User: What surface does this nanobody cover on its target, a methyltransferase type 11 domain-containing protein?

Target: MGNSDRENRKLWDAWSDDHQALWNAATAEGGLPPVYSPLPDPASMADWQADRLPAREDTAFVELGCGGGQGTVGVARDGVERAVGVDFSIEQLRHAVRLRDLYGVDARFVTGDVTDVPLADDAFDVAYSGFVYFMVEDLDAALGEAHRLLRDGGVLTFDVPHPFHELFDPETLALERSYHVTGPRRDKHDDVLHDDIVVFDRTVGDLHAALVDAGFTVKEVYEVPQSDDPDDYDEDPGGSSSPELRAKVPRTLGFWAVAD

Starting nanobody: EVQLVESGGGLVQPGGSLTLSCAASGFTVSKAGMAWYRQAPGKKRELVAGITIRGKTLYMDSVKGRFTISRDNAKNSVYLQMNSLRAEDTAVYYCAALFTFYIFRLIYWGQGTLVTVSS

The two are predicted to dock like this:
């Protein structure tokens, strides 16, 4: 684990209770905290997804960087054969175990680094990583582990902040940074934390090349949201984005790829 | 260390007014989204009013025109002016500071102050 990865783990351990508090507050009327499923809806999935993905009850699924478990628990609720979440933050996994127990589903959580996952080769049909890889220093190692975990013909999907979105001032829409400048960047947070979180700026081309070099065939690239009407978007109270910016550039970049 | 200390809660008659205050320390209120939430017994904690770091305000529908959120950067404080109070406004009111990192949000809560609207 690189020095930046150790710093990011320390920050996520420290932030975990405060990060999860919003989700936990949603249960005040006896409802369950929200979960989501990163698997495509069978009624609307692309033809290639329908051809490659097993039926839900036959699917072995791994989430790489599962945080508080909202994705892993979500797919377990959907009835997959096996759902496993991996995260390096023990404090996030404490929340994940709590969420699993509230839902009463069969999900497993493992402490691990996405660059060195303590799980067997060829064990999974689907691997997912949501807003994780942009904080991982050694992307090649992380994608190598995703490939190793997937059976032949298995599917990886992941998303990251869109590199275009991060170039602009969200208020003025001025282009403030160069797309060509890649590598580590300390994202100045505020006076609340003494250390900045470290992110690794990468181009769309960098991400595609890393996937190909790791042995994946890219099937889809997606860029969301896509409405050009600012009225379709909510304000960001913390100011890291704006409706006006999201009406002009996507905020999220995602990939669907096959291990072959 | 982030701290939020609410004050100004109490018992008030229907149609009355009350001002809630939130004193912040450990951060600058102009560098965070600031909000008031409330929670009545057996109900979800709900957003009442918010002010973004850009100064844009938002209100839940049932309080629009009656409640006003404001921020005083010099005192590092946030206020909720509550007018024309109704019985359904009875709740514990919480000050919150919201920080964002990409799609992730961190929320810090105060201890809460009780507002009771009763005849």
């Amino acid at each position: 684990m690189g020095n930046s990865d150790r710093e990011n783990r320390k920050l996520w351990d420290a932030w975990s209770d405060d990060h999860q508090a919003l989700w936990n507050a949603a249960t005040a009327e006896g409802g369950l905290p929200p979960v989501y499923s990163p698997l495509p809806d069978p009624a609307s999935m692309a033809d290639w997804q329908a051809d490659r993905l097993p039926a839900r009850e036959d699917t072995a699924f791994v989430e790489l960087g599962c945080g508080g478990g909202q994705g892993t628990v979500g797919v377990a609720r959907d009835g997959v054969e096996r759902a496993v979440g991996v995260d390096f933050s023990i404090e996030q996994l404490r929340h994940a175990v709590r969420l699993r127990d509230l839902y009463g589903v069969d999900a497993r959580f493992v402490t691990g680094d996405v660059t060195d996952v303590p799980l067997a080769d060829d064990a999974f049909d689907v691997a997912y990583s949501g807003f994780v890889y942009f904080m991982v220093e050694d992307l090649d190692a992380a994608l190598g582990e995703a490939h190793r975990l997937l059976r032949d013909g298995g599917v990886l999907t992941f998303d990251v902040p869109h590199p275009f979105h991060e170039l602009f001032d969200p208020e003025t829409l001025a282009l403030e940074r160069s797309y060509h400048v890649t590598g580590p960047r300390r994202d100045k947070h505020d006076d609340v934390l003494h250390d900045d979180i470290v992110v690794f700026d990468r181009t769309v081309g960098d991400l595609h090349a890393a996937l190909v070099d790791a042995g994946f065939t890219v099937k889809e690239v997606y860029e969301v949201p896509q409405s050009d009407d600012p009225d379709d978007y909510d304000e960001d109270p913390g100011g890291s984005s704006s409706p006006e910016l999201r009406a002009k550039v996507p905020r999220t970049l995602g990939f669907w790829a096959v291990a072959d | 260390e982030v701290q939020l200390v609410e004050s100004g809660g109490g018992l008030v008659q229907p149609g009355g007014s009350l001002t809630l205050s939130c004193a912040a320390s450990g951060f600058t209120v102009s560098k965070a989204g600031m909000a008031w939430y409330r929670q009545a017994p057996g109900k979800k904690r709900e957003l009442v009013a918010g002010i973004t770091i850009r100064g844009k305000t938002l209100y839940m529908d049932s309080v629009k025109g009656r409640f006003t959120i404001s921020r005083d950067n010099a005192k590092n404080s946030v206020y909720l002016q509550m007018n024309s109070l109704r019985a359904e406004d009875t709740a514990v009111y919480y000050c919150a500071a919201l920080f964002t990192f990409y799609i992730f949000r961190l929320i810090y809560w105060g201890q809460g102050t009780l507002v009771t609207v009763s005849s």

Reply: It covers a hydrophobic patch formed by target Trp12, Trp15, Phe131 and Phe134, the helix carrying Asp18 to Leu22, and loops around Val192 and Pro237. The binder's CDR3 lies against the patch and helix, while CDR2 meets the Pro237 loop. Numbering is sequential along each chain rather than by an antibody scheme. All structures and changes in binding here come from computation, not measurement.

User: How does the first round, R105T+I107L, fare?

Reply: It scores above the start and becomes the incumbent, the design that further mutations build on. In CDR3, Arg105 touches target Pro237 and makes a backbone hydrogen bond to His19, whereas Thr105 rests on Leu22. Binder Leu107 keeps the isoleucine's contact with target Leu22, adding Ala21 and a backbone hydrogen bond with Asp18. A closer fit to the helix may explain the gain, though neither mutation is isolated.

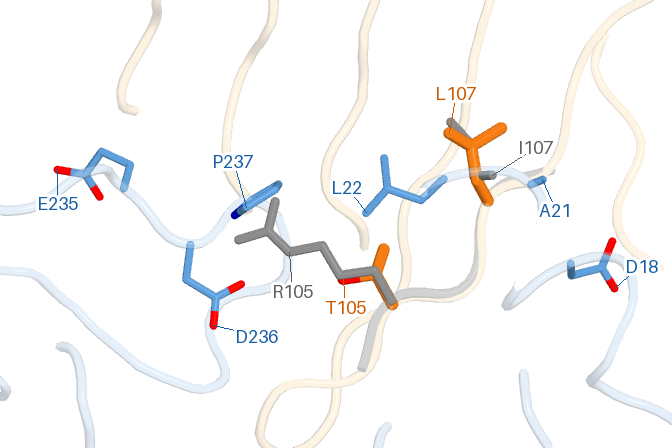
R105T+I107L near target Asp18, Ala21, Leu22 and Pro237, with old side chains gray, new ones orange and target residues blue. Throughout, dashed lines are the polar contacts of just the one model drawn; a bond that most other predictions lack is treated as absent in the text.

User: What about F99L+T105P+L107W?

Reply: That scores far below the incumbent. Binder Phe99 normally lies against target Asp190, Val192 and Leu193, while the other two positions face the helix. No reliable placement emerges for the mutant, so its contacts cannot explain the drop.

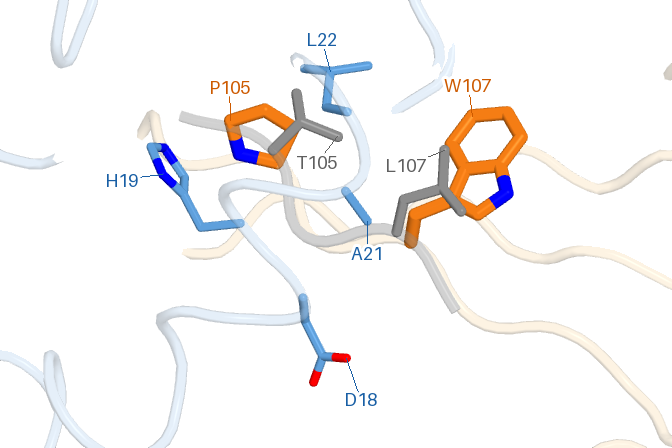
T105P and L107W with target Asp18, His19, Ala21 and Leu22.

User: And L98M+T105D?

Reply: The pair also lands far below. Binder Met98 touches target Pro237 as leucine does, and binder Asp105 stays on target Leu22, adding a backbone bond to His19. Elsewhere, CDR3 loses contacts with target Trp12 and Leu193. Placing a charge against a leucine may be costly, but the methionine could share the blame.

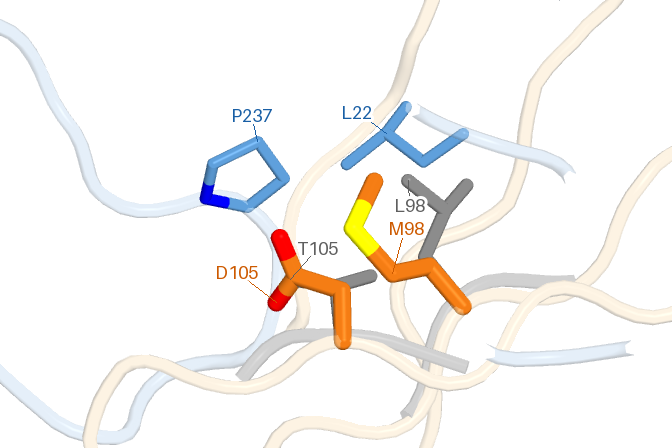
L98M+T105D beside target Leu22 and Pro237.

User: What does L98T do alone?

Reply: It scores below the incumbent. Binder Leu98 sits against target Pro237, while threonine only grazes Gly238. The shorter, more polar side chain probably covers the proline ring less well.

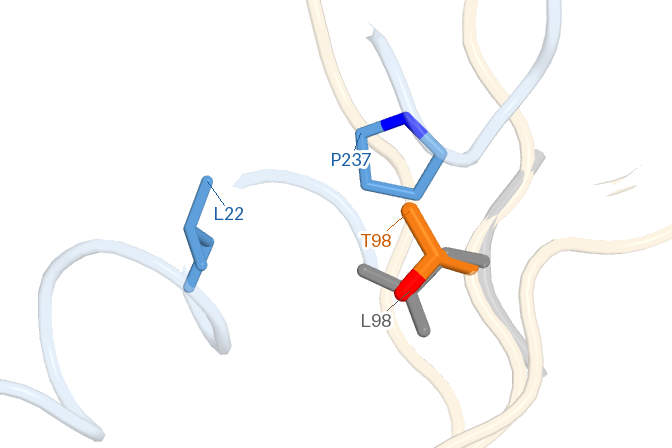
L98T with target Leu22 and Pro237.

User: How does F101K compare?

Reply: This mutation falls below the incumbent. Binder Phe101 nestles among target Trp12, Trp15, His189 and Ile197. Lysine retains Trp15, reaches Leu193 and forms a salt bridge with Asp190, but that charge pair apparently cannot replace the ring's packing.

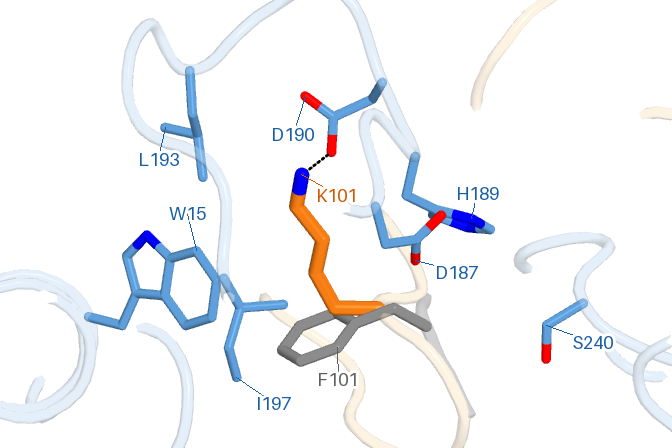
F101K among target Trp15, His189, Asp190, Leu193 and Ile197.

User: What happens with K31D+F99W+Y102H?

Reply: Together they score far below. Position 31, in CDR1, hardly reaches the target either way. Binder Trp99 keeps only target Val192 of the phenylalanine's partners. Binder His102 gains a hydrogen bond to target Glu166 but loses the tyrosine's bond to Arg185 and its contact with Val199. Either aromatic swap could account for the loss.

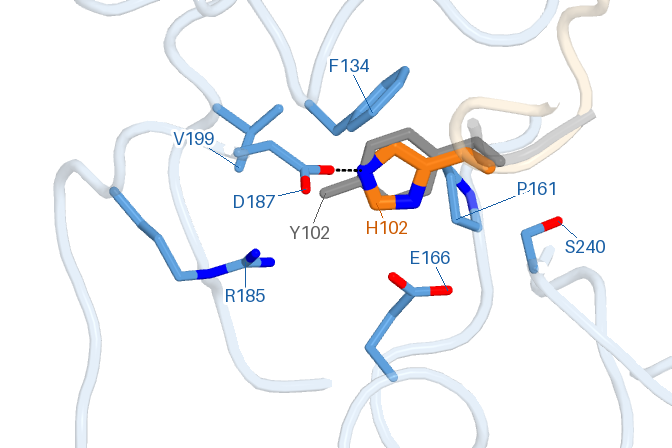
Y102H with target Phe134, Pro161, Glu166, Arg185, Asp187 and Val199.

User: And the round with F99P+L107F?

Reply: The result is far below the incumbent. Binder Pro99 still meets target Val192 and Leu193, but binder Phe107 holds only target Leu22, giving up Ala21 and the Asp18 backbone bond. The whole nanobody shifts, suggesting that the rigid proline, the bulkier ring or both disturb how CDR3 sits.

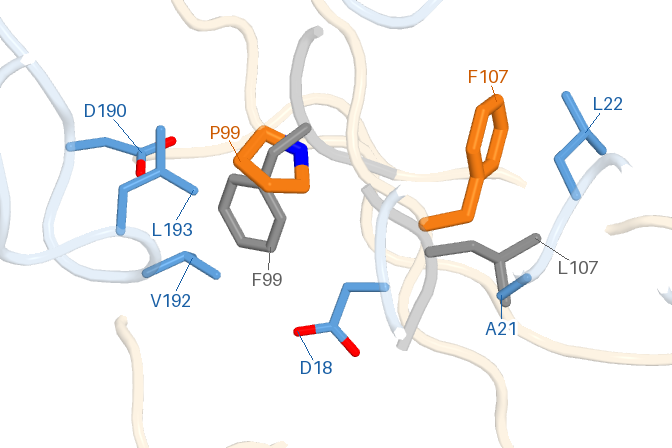
F99P+L107F near target Asp18, Ala21, Leu22, Val192 and Leu193.

User: Where does R54Y+L107P land?

Reply: Below the incumbent. In CDR2, Arg54 forms salt bridges with target Glu235 and Glu244, which tyrosine trades for a contact with Glu171. Binder Pro107 stays on the helix but loses the backbone bond with target Asp18, consistent with proline having no amide hydrogen. Both losses plausibly matter.

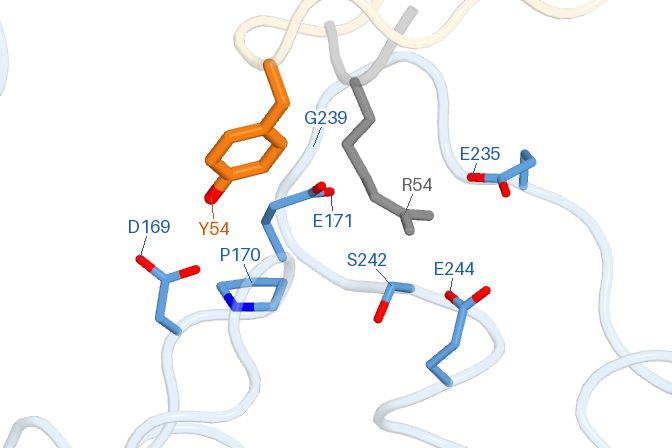
R54Y with target Glu171, Glu235 and Glu244.

User: What comes of I103G?

Reply: It scores above the incumbent and is carried forward. Binder Ile103 presses on target Phe131 and Arg251, which glycine scarcely reaches. Binder Thr100 picks up target Pro237, yet binder Tyr102 loses backbone bonds to target Ser240 and Arg251. The contacts do not readily explain the gain; perhaps a branched side chain strains this part of CDR3.

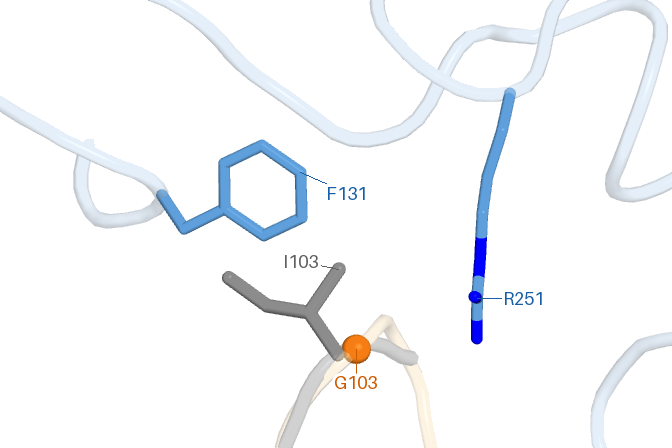
I103G beside target Phe131 and Arg251.

User: How about Y102K+L107R+Y108K?

Reply: This set scores below the new incumbent. Binder Lys102 and Lys108 form salt bridges with target Asp201 and Asp18, respectively. However, Lys102 puts a positive charge near target Arg185, where tyrosine makes a hydrogen bond, and binder Arg107 loses the leucine's hold on the helix. The nanobody moves and sheds backbone bonds with target Pro237, so the new bridges seem insufficient compensation.

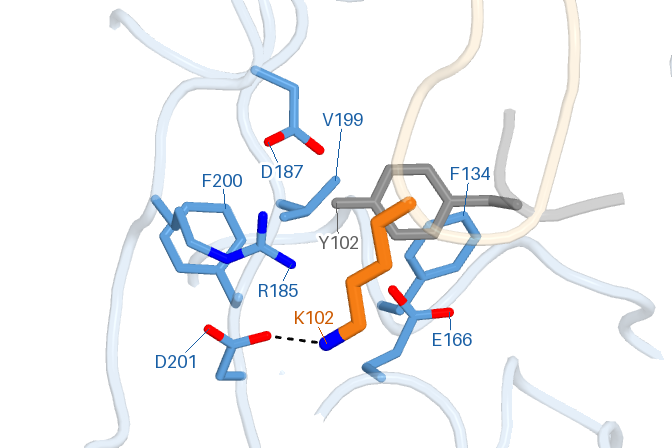
Y102K among target Phe134, Glu166, Arg185, Asp187 and Asp201.

User: What is the outcome for F99W+T100H?

Reply: It comes out far below the incumbent. Binder Phe99 lies on target Val192 and Leu193, and binder Thr100 hydrogen bonds to target Asp236, Gly238 and Ser240. Larger side chains might crowd these loops, but the mutant's modelled position is too uncertain to tell.

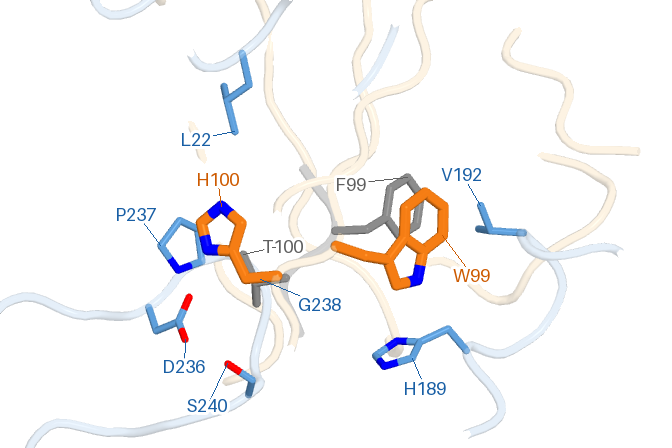
F99W+T100H near target Val192, Asp236, Gly238 and Ser240.

User: And F99M+F104L?

Reply: These mutations score far below as well. Binder Phe104 spans target Trp12, His19, Phe131, Phe134 and Met135, whereas leucine reaches just Trp12 and His19. Binder Met99 keeps target Val192 but loses Leu193. Both replacements are hydrophobic, which suggests that ring size and shape matter at one or both positions.

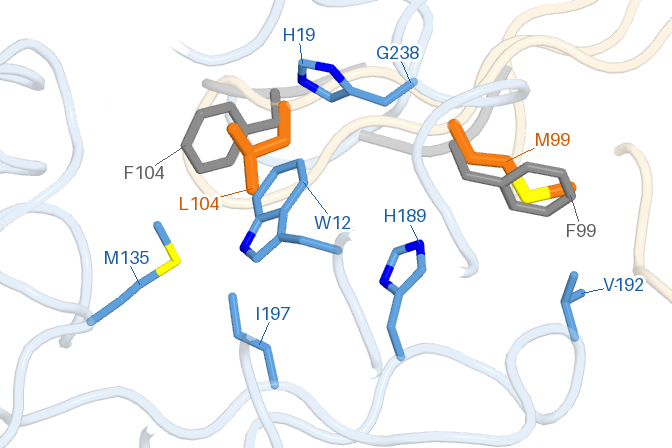
F99M+F104L with target Trp12, His19, Met135 and Val192.

User: How does Y108W do?

Reply: It scores below the incumbent. Binder Tyr108 leans on target Asp18, and tryptophan adds a hydrogen bond there and a contact with Leu193. Meanwhile, binder Leu98 and Thr100 lose touch with target Pro237. The larger ring may make its local gains at the expense of the rest of CDR3.

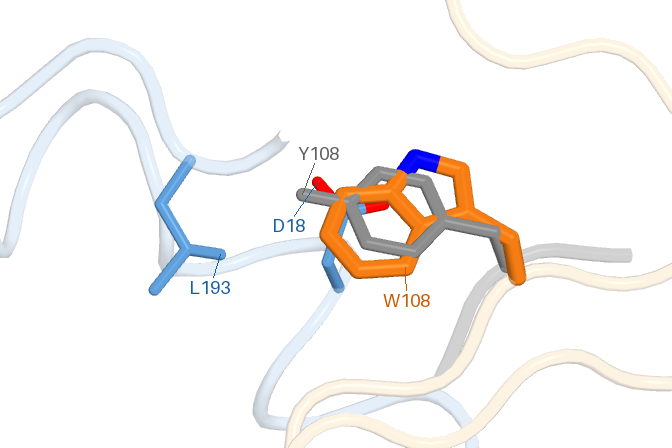
Y108W beside target Asp18 and Leu193.

User: What about T52L?

Reply: That one ends up below the incumbent. This CDR2 position touches target Glu235 and Pro237 with either side chain. Binder Val2 gains target Val192 while binder Phe99 loses target Leu193, so the contacts offer no clear reason.

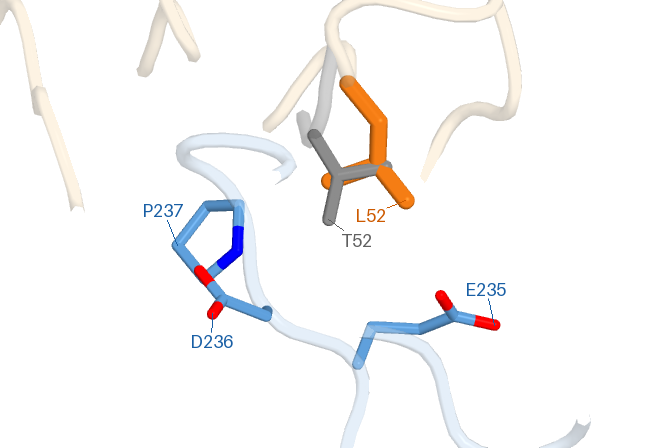
T52L with target Glu235, Asp236 and Pro237.

User: Where does I53T+T100S+L107I stand?

Reply: It too scores below. In CDR2, Thr53 loses the isoleucine's backbone bond with target Pro237. Binder Ser100 touches target Gly238 but makes none of the threonine's hydrogen bonds, and binder Ile107 loses target Leu22. Threonine's methyl group at position 100 may help aim its hydroxyl, though this round cannot separate the effects.

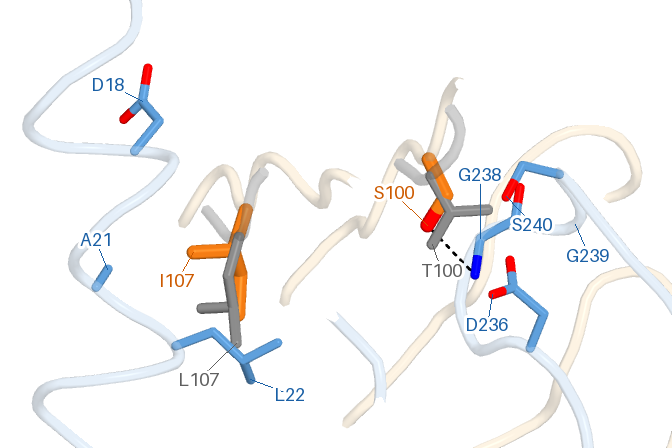
T100S and L107I near target Asp18, Leu22, Asp236, Gly238 and Ser240.

User: What does I53T+G103Q+T105G give?

Reply: The combination scores above the incumbent and replaces it. Where glycine offers little, binder Gln103 lies against target Phe131 and Pro161 and hydrogen bonds to Thr252 and the Arg251 backbone. Binder Thr53 here keeps the bond with target Pro237 and adds one to the Gly239 backbone. Binder position 105 makes little contact before or after. The new polar bonds are a plausible source of the gain, but no single mutation can take the credit.

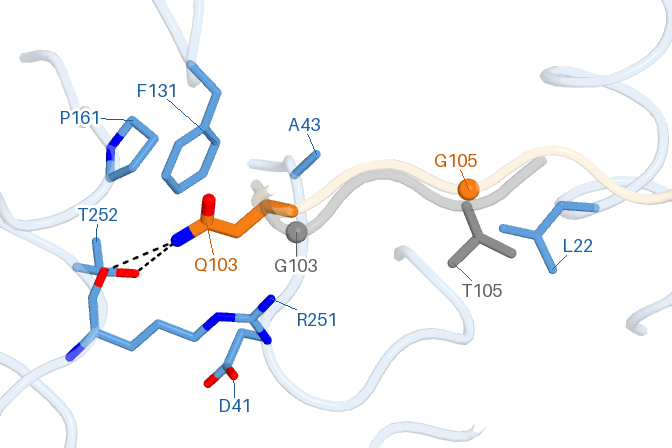
G103Q and T105G with target Leu22, Phe131, Pro161, Arg251 and Thr252.

User: And T100Y?

Reply: It scores far below that incumbent. Tyrosine touches target Leu22, Pro237 and Gly238 but forfeits binder Thr100's hydrogen bonds to target Asp236, Gly238 and Ser240. Binder Gly33 also loses its backbone bond with target Pro237. The ring is probably too large for this snug, polar site.

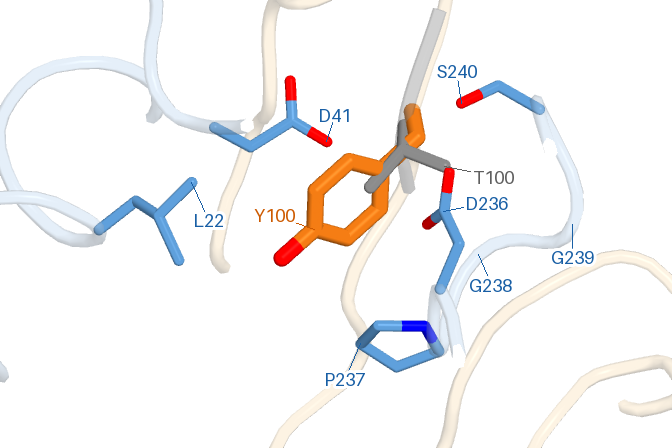
T100Y among target Leu22, Asp236, Pro237, Gly238 and Ser240.

User: Which design is best overall?

Reply: The one carrying I53T+I103Q+R105G+I107L relative to the start. It scores far above the starting nanobody, and its interface is predicted with confidence.

Final nanobody: EVQLVESGGGLVQPGGSLTLSCAASGFTVSKAGMAWYRQAPGKKRELVAGITTRGKTLYMDSVKGRFTISRDNAKNSVYLQMNSLRAEDTAVYYCAALFTFYQFGLLYWGQGTLVTVSS

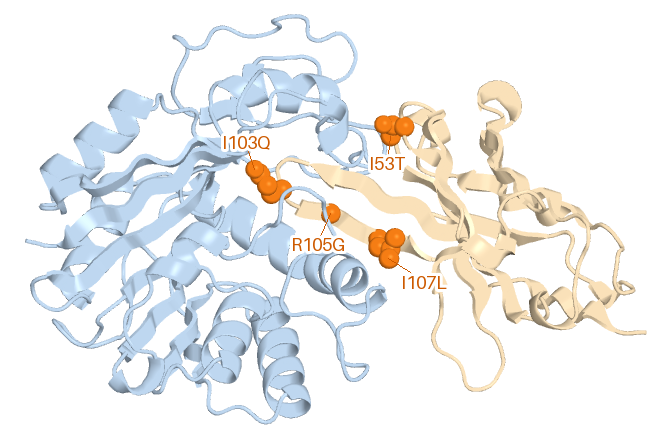
The final complex, with the target pale blue, the binder pale orange and side chains that differ from the start as orange spheres.

User: So what does this target want from a binder?

Reply: The predictions favor an aromatic CDR3. Binder Phe101 and Phe104 cover the target's hydrophobic patch, binder Phe99 rests on target Val192, and binder Tyr102 combines ring packing with hydrogen bonds to target Arg185 and Asp187. Of these, only Phe101 is tested alone.

Along the target's Pro237 loop, they favor the binder's hydrophobic Leu98, small hydroxyl-bearing Thr52, Thr53 and Thr100, and positively charged Arg54 facing the glutamates. Binder Leu107 suits the target helix, with its backbone bonded to Asp18. At binder position 103, glycine is preferred to isoleucine, and the best design pairs a hydrogen-bonding glutamine there with a minimal side chain at 105.

The predictions argue against extra bulk at binder positions 52, 100 and 108, lysine in place of the central aromatics, and combinations that put proline into CDR3 or aspartate at 105. A new salt bridge or hydrogen bond is not expected to help when it unsettles the packing around it.